# Substitutions in a minibinder against a Ferrimicrobium HDIG domain-containing metalloprotein

The target was an HDIG domain-containing metalloprotein from Ferrimicrobium.

Target sequence: MGTVDAVRCLLCEPALLDTYGEELPLIDHLLQTAELLWEDGGDAELAVAGLLHDVGLARRSSELHHARDGAQLALSLGFSTRVAELIALHVTAKRYLVRTDERYWGVLSRESRATLVEQGGPLPITEVEAFESSGHFDDAIRLRLADDMAKDPLRGARRVEHLYPIVDRALASSTARQDDQRR

Starting binder sequence: SRRERVEAMAEFMAHLIVRFVKRGSSRLLRMARRYAKRYSRFVSTVDDVDDVVDDGDDDDDDRRRRRR

Predicted starting complex, target first:
Amino acid sequence: MGTVDAVRCLLCEPALLDTYGEELPLIDHLLQTAELLWEDGGDAELAVAGLLHDVGLARRSSELHHARDGAQLALSLGFSTRVAELIALHVTAKRYLVRTDERYWGVLSRESRATLVEQGGPLPITEVEAFESSGHFDDAIRLRLADDMAKDPLRGARRVEHLYPIVDRALASSTARQDDQRR
Amino acid sequence: SRRERVEAMAEFMAHLIVRFVKRGSSRLLRMARRYAKRYSRFVSTVDDVDDVVDDGDDDDDDRRRRRR
């Protein structure tokens, strides 16, 4: 499967034009998230995790399962376990910030607050240290911050053509990592 | 409101900068500083049309305030 083409097909799906409770279409949110992460250091895998983090909503996933289902979709498209794990953790990162920082509640959109209850509420205190010790902690927080910032309805236009080289780069990184690990 | 959410983001990002310094997470710190600057420019564009290029001010102010 030429996975860049599969991502193109995914991003053209009409279901991505729905807002899913936010003030902007899902596709605009995904593009803004990817762009913020790419601009924050040029990490192609992290940017793709941002691009795909909420695609499960377009696949009729519940708010409880959409991060897991998006992670599985990323694996099926040929991205690394790193990309999938970052997608899987973006709700955990929200729950962590709600638990550990009282100022974070004001950052959340109305829809993100509403879905927090369905997703289990603040991360239990007993899980905080484990998440902070995760090898993905820093990047999961980076993804979550970009997710929260990527809700600008005034930005409007989608600039997807700039993202396809980044998708290629993330796929190349996944292939190189897998080749190294086979040894 | 949108304005209240933008102000909450700026305050939260400033608080996170302190926390990320303590953790030693340079990538998180860099990201928090970039987001704080991005929201500052957004607020300035909405409220103040007499904008000033802001890249140099950010570095000087951050170092003085955070080294104290």
């Amino acid at each position: 499967m030429g996975t860049v083409d599969a991502v193109r097909c995914l991003l053209c799906e009409p279901a991505l034009l729905d807002t899913y409770g936010e003030e902007l279409p899902l596709i605009d949110h995904l593009l803004q998230t990817a762009e913020l992460l790419w601009e924050d250091g040029g990490d192609a895998e992290l940017a793709v995790a941002g691009l795909l983090h909420d695609v499960g909503l377009a696949r009729r996933s519940s708010e409880l399962h959409h991060a897991r289902d998006g992670a599985q979709l990323a694996l099926s498209l040929g991205f690394s376990t790193r990309v999938a794990e970052l997608i899987a953790l973006h709700v955990t990162a929200k729950r962590y910030l709600v638990r550990t920082d009282e100022r974070y509640w004001g950052v959340l959109s109305r829809e993100s607050r509403a879905t927090l209850v369905e997703q289990g509420g603040p991360l239990p205190i007993t899980e905080v240290e484990a998440f902070e010790s995760s090898g993905h902690f820093d990047d999961a927080i980076r993804l979550r911050l970009a997710d929260d910032m990527a809700k600008d309805p005034l930005r409007g236009a989608r600039r997807v053509e700039h993202l396809y080289p980044i998708v290629d780069r993330a796929l190349a990184s996944s292939t190189a990592r897998q080749d190294d690990q086979r040894r | 409101s949108r304005r209240e959410r933008v102000e909450a983001m700026a305050e939260f990002m400033a608080h996170l900068i302190v926390r990320f310094v303590k953790r030693g997470s340079s990538r998180l710190l860099r990201m928090a500083r970039r987001y704080a600057k991005r929201y500052s420019r957004f607020v300035s564009t909405v409220d103040d049309v007499d904008d000033v290029v802001d890249d140099g001010d950010d570095d000087d102010d951050d170092r003085r305030r955070r080294r104290r």

All structures and binding effects described here were computed, and none was measured.

## Design 1

Leu16Thr + Tyr35Lys replaced one nonpolar contact on each binder helix: Leu16 had rested on target Leu145, and Tyr35 on target Met149. The pair was predicted to impair binding severely, so the starting binder remained the working design. No reliable complex emerged. Polar side chains probably suited this hydrophobic patch poorly, although neither substitution was tested alone.

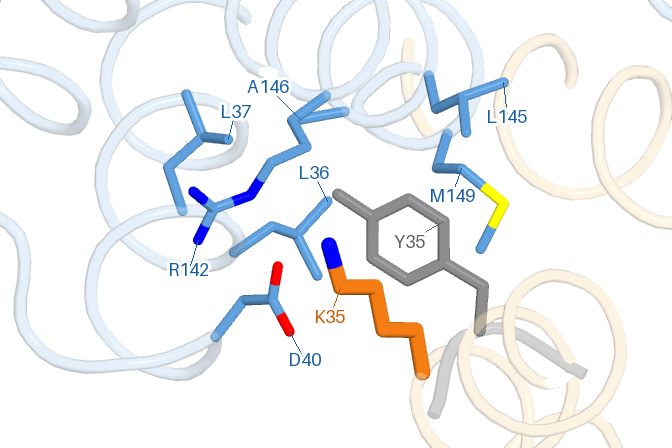
Tyr35Lys overlaid on the earlier pose near target Leu145 and Met149, with the old side chain gray, the new one orange and target residues blue. The close-ups each come from a single predicted structure, whose polar contacts are dashed; the text goes by what most predictions agree on, which may be fewer bonds.

## Design 2

Phe12Lys + Arg19His + Phe20Leu + Arg23Trp altered the binder's first helix. Phe12 had nestled among target Leu97, Asp101, Arg103, Tyr104, Val107 and Leu145, while Phe20 grazed target Ile141. Arg19 had bonded to target Tyr96, Thr100 and Asp101, and Arg23 to target Glu132 and Asp138.

These changes were predicted to impair binding greatly, and the binder could not be placed with confidence. Burying a charge where the Phe12 ring had been was one plausible cause.

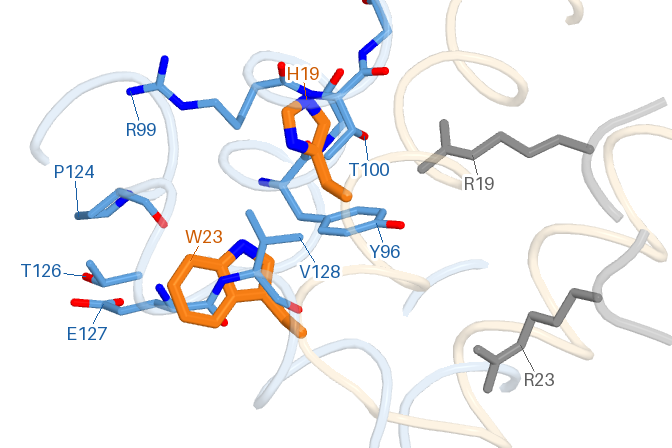
Arg19His + Arg23Trp overlaid on the earlier pose, with target Tyr96, Thr100 and Asp101.

## Design 3

In Arg2Met + Arg23Phe + Leu28Tyr, the outgoing Arg2 had only brushed the target. Arg23 had lain against target Phe137 besides making its polar bonds, and Leu28 against target Asp138, Ile141 and Arg142.

Predicted binding was essentially unchanged, and the substitutions were not kept. Met2 reached target Lys151 and Asp152, Phe23 retained only the Phe137 contact, and Tyr28 hydrogen-bonded to target Asp138 while extending to Leu145. These gains may have offset the lost arginine bonds.

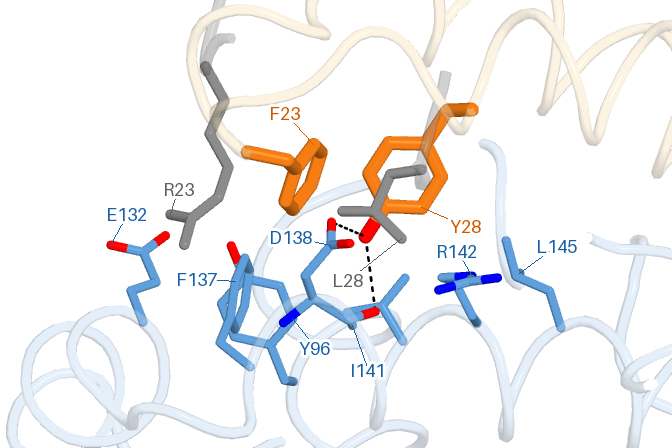
Arg23Phe + Leu28Tyr with target Phe137, Asp138, Ile141 and Arg142.

## Design 4

Met13Val + Arg27Tyr + Leu28Arg changed the methionine touching target Leu145 and two second-helix residues adjoining target Arg142. The combination was predicted to impair binding sharply, and it gave no dependable bound structure. Arginine at binder position 28 may have been repelled by target Arg142, and the shorter valine may have left Leu145 less covered.

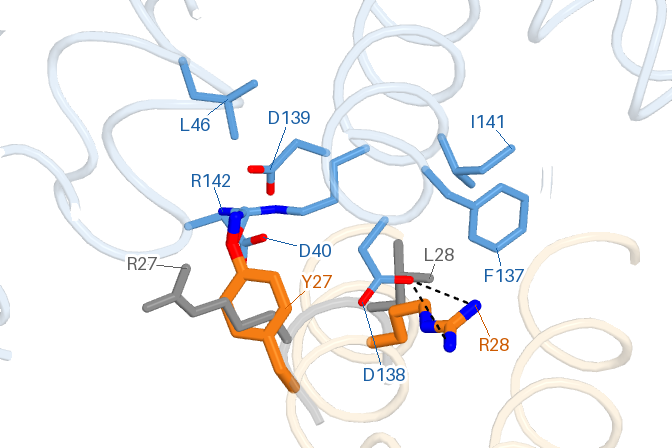
Arg27Tyr + Leu28Arg near target Asp138, Ile141 and Arg142.

## Design 5

Arg5Gln + Arg19Gln + Arg27Met removed three binder arginines. Arg5 had hydrogen-bonded to the backbone of target Val107 and Asp148, Arg19 had formed a salt bridge with target Asp101, and Arg27 had sat beside target Arg142.

Their replacement was predicted to impair binding, and the binder's position became uncertain. Any relief of repulsion at position 27 was apparently outweighed, perhaps by the loss of polar bonds.

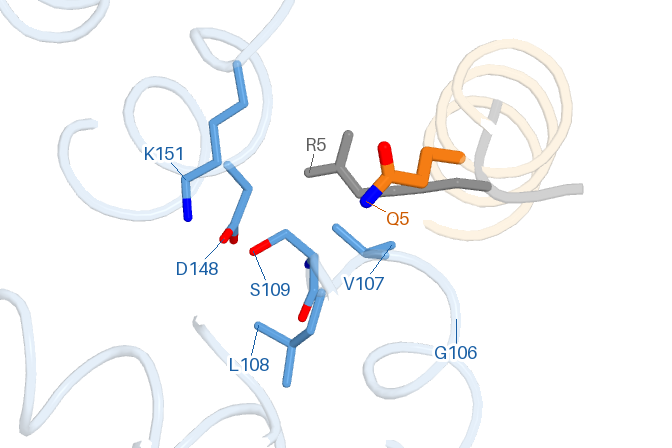
Arg5Gln with target Val107 and Asp148.

## Design 6

His15Glu + Leu16His + Arg27Glu + Leu28Asn spanned both helices. His15 had hydrogen-bonded to target Asp101, Leu16 had touched target Leu145, and Arg27 and Leu28 had met target Arg142. This set was predicted to impair binding severely and yielded no trustworthy pose. Exchanging two interface leucines for polar residues probably removed useful hydrophobic packing.

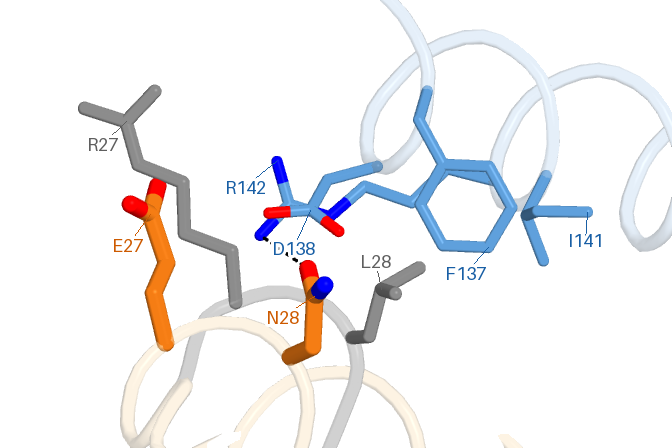
Arg27Glu + Leu28Asn beside target Asp138, Ile141 and Arg142.

## Design 7

Glu11Asp + His15Asp affected Glu11's salt bridge with target Arg103 and His15's hydrogen bond to target Asp101. Binding was predicted to stay about the same, and the working design was retained. Asp11 still touched target Arg103, while Asp15 took over the salt bridge but lay near the negative target Asp101. Attraction and repulsion may have roughly cancelled.

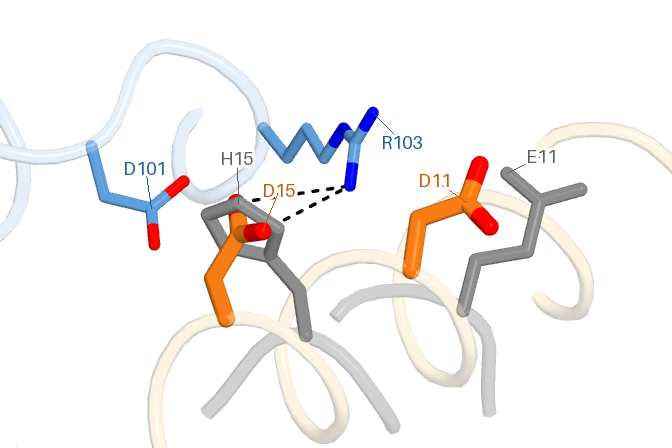
Glu11Asp + His15Asp with target Asp101 and Arg103.

## Design 8

Arg2Leu + His15Ile replaced an arginine that skimmed target Asp152, Pro153 and Leu154, and a histidine that contacted target Asp101 and Arg103. The pair had little predicted effect on binding and was not adopted. In a shifted pose, Leu2 remained marginal, and Ile15 leaned on target Arg103 without bonding to Asp101. That hydrogen bond therefore seemed dispensable.

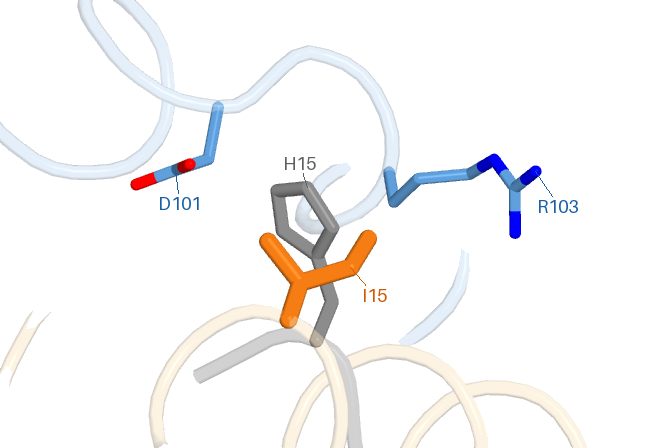
His15Ile beside target Asp101 and Arg103.

## Design 9

Arg2Ala + His15Ser put smaller residues in place of the peripheral Arg2 and of His15, the partner of target Asp101 and Arg103. The change was predicted to improve binding, and this became the working design. Ala2 made no persistent contact, while Ser15 kept the hydrogen bond to target Asp101 without pressing on Arg103. A compact, neutral donor may have fitted better there, although removing Arg2 could also have contributed.

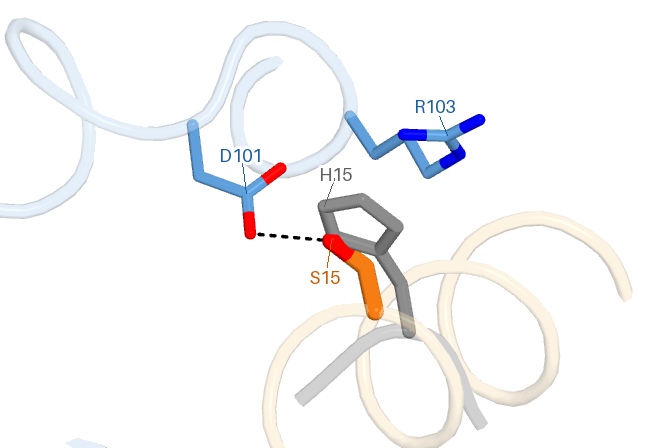
His15Ser with target Asp101 and Arg103.

## Design 10

Leu28Val + Arg67Gly + Arg68Phe shortened the leucine lying against target Ile141 and Arg142 and replaced two tail arginines that had no lasting contacts. Together they were predicted to improve binding, and all were carried forward.

Val28 touched target Asp138 as well as Ile141 and Arg142, the tail stayed free, and binder Arg19 lost its salt bridge to target Asp101. Valine may have fitted more snugly, but its effect could not be separated from that of the tail.

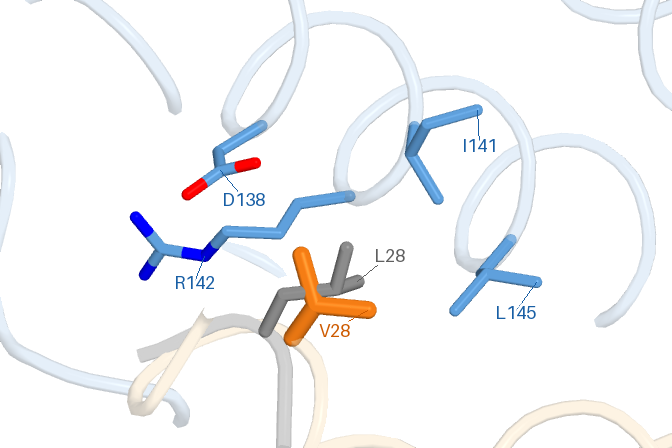
Leu28Val with target Asp138, Ile141, Arg142 and Leu145.

## Design 11

Met9Ser + Met31Gln exchanged two methionines for polar residues. Met9 had touched target Val107 and Met149, and Met31 had lain among target Asp40, Arg142, Leu145 and Ala146. The exchange was predicted to impair binding greatly, leaving no well-defined complex. Glutamine's amide may have been a poor match for the partly nonpolar site around binder position 31, and serine was probably too short to reach target Met149.

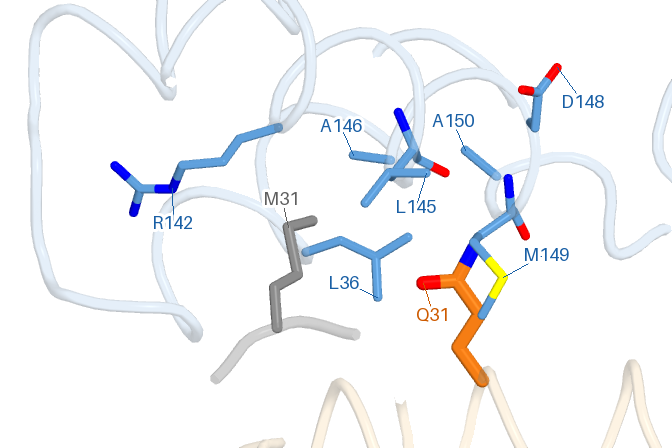
Met31Gln overlaid on the earlier pose, near target Arg142, Leu145 and Ala146.

## Design 12

Met9Arg + Glu11Ala + Met13Phe + Arg65Glu mainly concerned the first helix. Met9 had contacted target Val107 and Met149, Glu11 had only grazed target Arg103, and Met13 had rested on target Leu145. Arg65 had no regular partner.

The set was predicted to improve binding and entered the working design. As the pose shifted, Phe13 covered both target Leu145 and Met149, and Arg9 stayed against Met149. Ala11 and Glu65 made little or no contact. Broader aromatic packing was a plausible explanation, though no design isolated it.

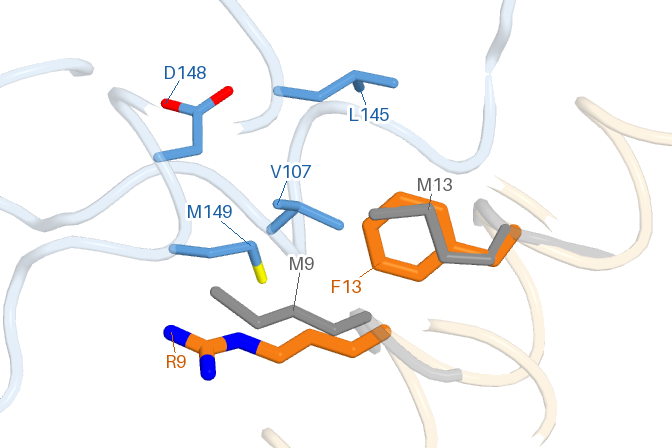
Met9Arg + Met13Phe with target Val107, Leu145, Asp148 and Met149.

## Design 13

Of the residues replaced in Val6Leu + Met31Leu + Asp60Ile, only Met31 had consistently touched the target, at Asp40, Arg142, Leu145 and Ala146. The substitutions were predicted to impair binding severely and were discarded. The binder moved, and Leu31 no longer reached target Ala146. Branched leucine may have been unable to follow the longer, flexible methionine into this site.

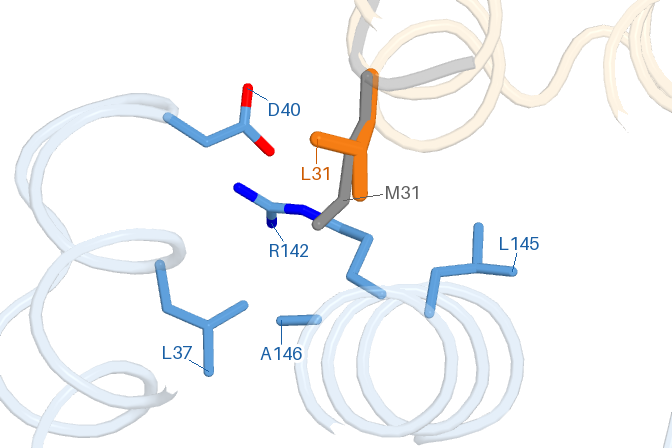
Met31Leu with target Asp40, Arg142, Leu145 and Ala146.

## Design 14

Met31Leu + Arg41Phe again replaced the methionine next to target Ala146, this time with an arginine outside the interface. This pair was also predicted to impair binding greatly and was dropped. The pose shifted, the Ala146 contact disappeared, and Phe41 found no stable partner. The recurrence with a different companion pointed to Met31Leu as the likely cause.

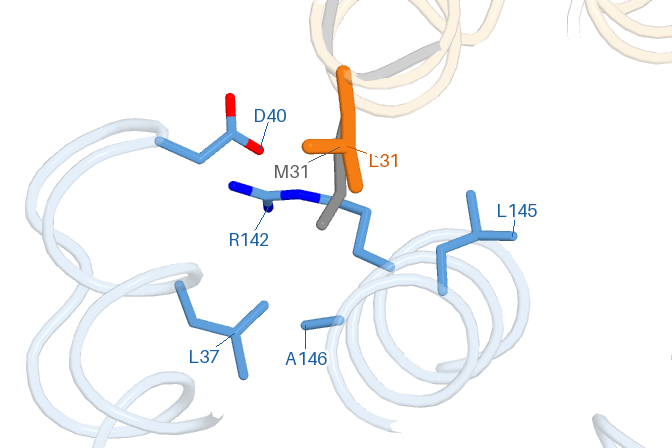
Met31Leu near target Leu37, Leu145 and Ala146.

## Design 15

Arg27Lys + Met31Leu + Val46Phe changed the arginine beside target Arg142, the methionine reaching target Ala146 and a valine without regular contacts. The trio was predicted to impair binding, so the working design stood.

Lys27 still faced a like charge, Leu31 again missed target Ala146, and the shifted pose brought binder Arg9 onto target Val107. The contacts did not clearly explain why the penalty was smaller than in designs 13 and 14.

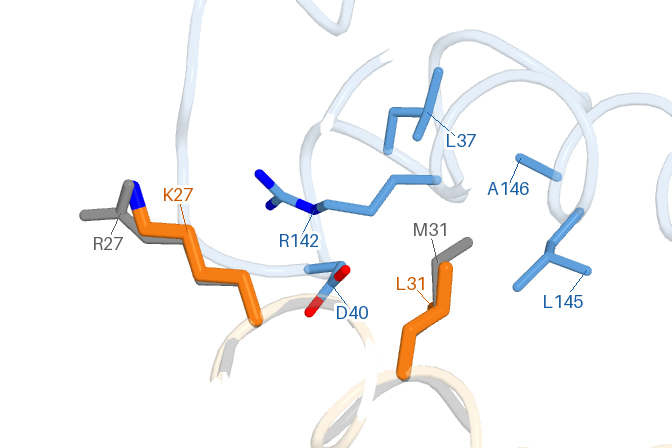
Arg27Lys + Met31Leu with target Asp40, Arg142 and Ala146.

## Design 16

Arg9Gln + Arg19Leu + Arg30Met + Asp61Lys replaced three interface arginines and a free tail residue. Arg9 had lain on target Met149, Arg19 had hydrogen-bonded to target Thr100, and Arg30 had made a salt bridge and a backbone hydrogen bond with target Asp40.

The changes were predicted to impair binding sharply and were not retained. In an altered pose, Gln9 met target Gly106 and Val107, Leu19 rested on target Tyr96, and Met30 lost contact. The new contacts probably could not make up for the missing arginine bonds.

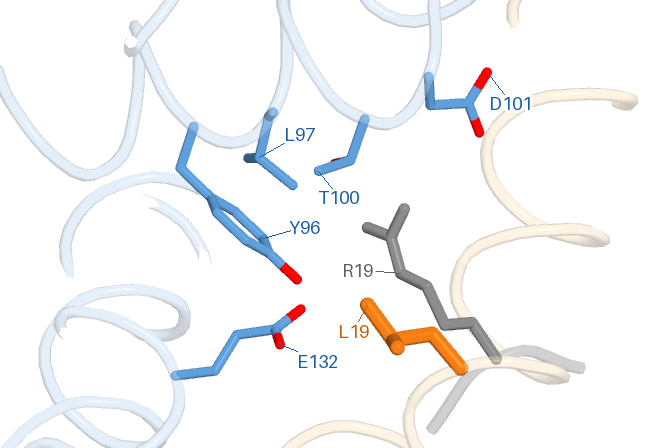
Arg19Leu with target Tyr96, Thr100 and Asp101.

## Design 17

Leu16Ile + Arg27Met + Arg34Glu + Asp60Asn involved Leu16 on target Leu145, Arg27 beside target Arg142, Arg34 in a salt bridge with target Asp40, and the unengaged Asp60. Predicted to impair binding severely, the set was rejected.

Ile16 left target Leu145 and only brushed Leu97 and Asp101, Met27 stayed against target Arg142, and Glu34 lost contact. Poorer packing and charge reversal near target Asp40 probably outweighed gains elsewhere, such as binder Tyr35 meeting target Leu145.

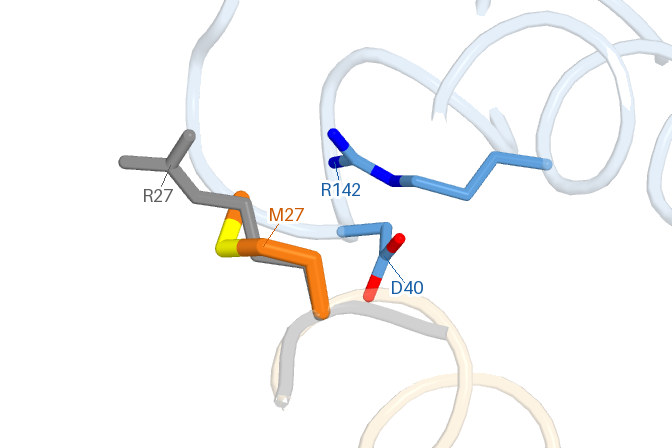
Arg27Met with target Asp40 and Arg142.

## Design 18

Arg23His + Arg30Ala + Met31Leu + Ser40Arg replaced arginines bonded to target Glu132 and Asp138 (Arg23) and to target Asp40 (Arg30), along with the packed Met31 and the noncontacting binder Ser40. This was predicted to impair binding greatly, and the working design was kept.

The binder shifted, with His23 touching target Glu132 and Phe137 but forming no polar bonds. Ala30 lost contact, and Leu31 fell short of target Ala146. The lost salt bridges may have compounded leucine's poor fit.

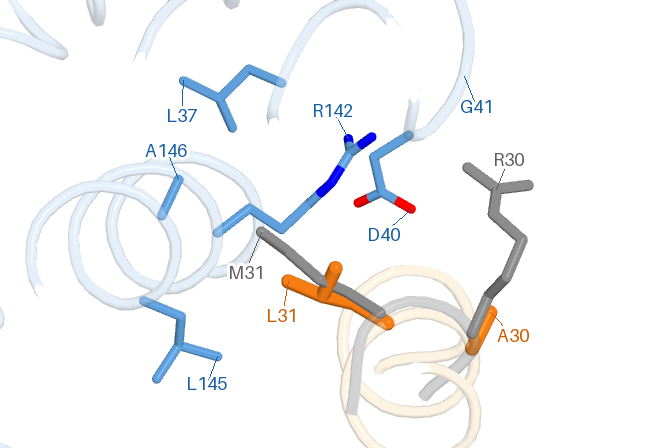
Arg30Ala + Met31Leu with target Asp40, Arg142, Leu145 and Ala146.

## The resulting binder

Design 12 was the best overall. It carried Arg2Ala + His15Ser from design 9, Leu28Val + Arg67Gly + Arg68Phe from design 10, and its own Met9Arg + Glu11Ala + Met13Phe + Arg65Glu. Together these were predicted to improve binding greatly over the start, and the interface was modelled with confidence.

Final binder sequence: SARERVEARAAFFASLIVRFVKRGSSRVLRMARRYAKRYSRFVSTVDDVDDVVDDGDDDDDDRRERGF

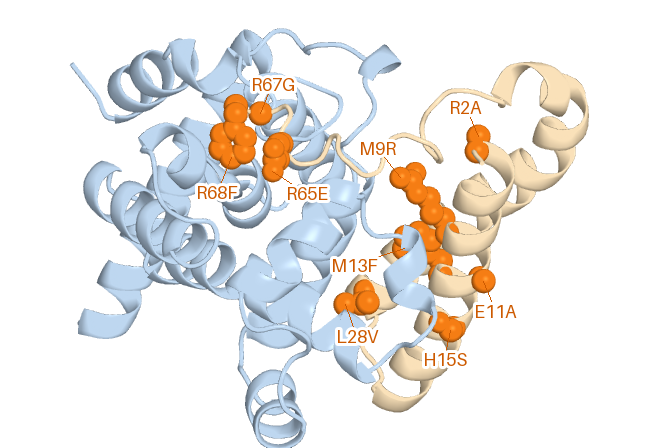
The final complex, with the target pale blue, the binder pale orange and side chains that differ from the start as orange spheres.

## What the predictions favored

The predictions favored a hydrophobic center over target Leu145 and Met149, supplied by binder Phe12, Phe13, Leu16, Met31, Tyr35 and Tyr39. Because substitutions always came in groups, individual preferences were inferred. The best supported was methionine at binder position 31, which reached target Ala146 where leucine did not. Small residues appeared to suit two flanking sites: Ser15 bonding to target Asp101, and nonpolar Val28 against target Ile141.

Around this center, the favored binder used Arg19 to bond to target Thr100, Arg23 and Ser25 to engage target Asp138, and Arg30 and Arg34 to pair with target Asp40. Position 23 also tolerated phenylalanine in one combination.

The predictions argued against polar or charged replacements at binder positions 12, 16, 31 and 35, arginine or asparagine at 28, and removal of the arginines at 19, 30 and 34. Shape appeared to matter alongside hydrophobicity, since every design containing the conservative Met31Leu or Leu16Ile was predicted to bind less well.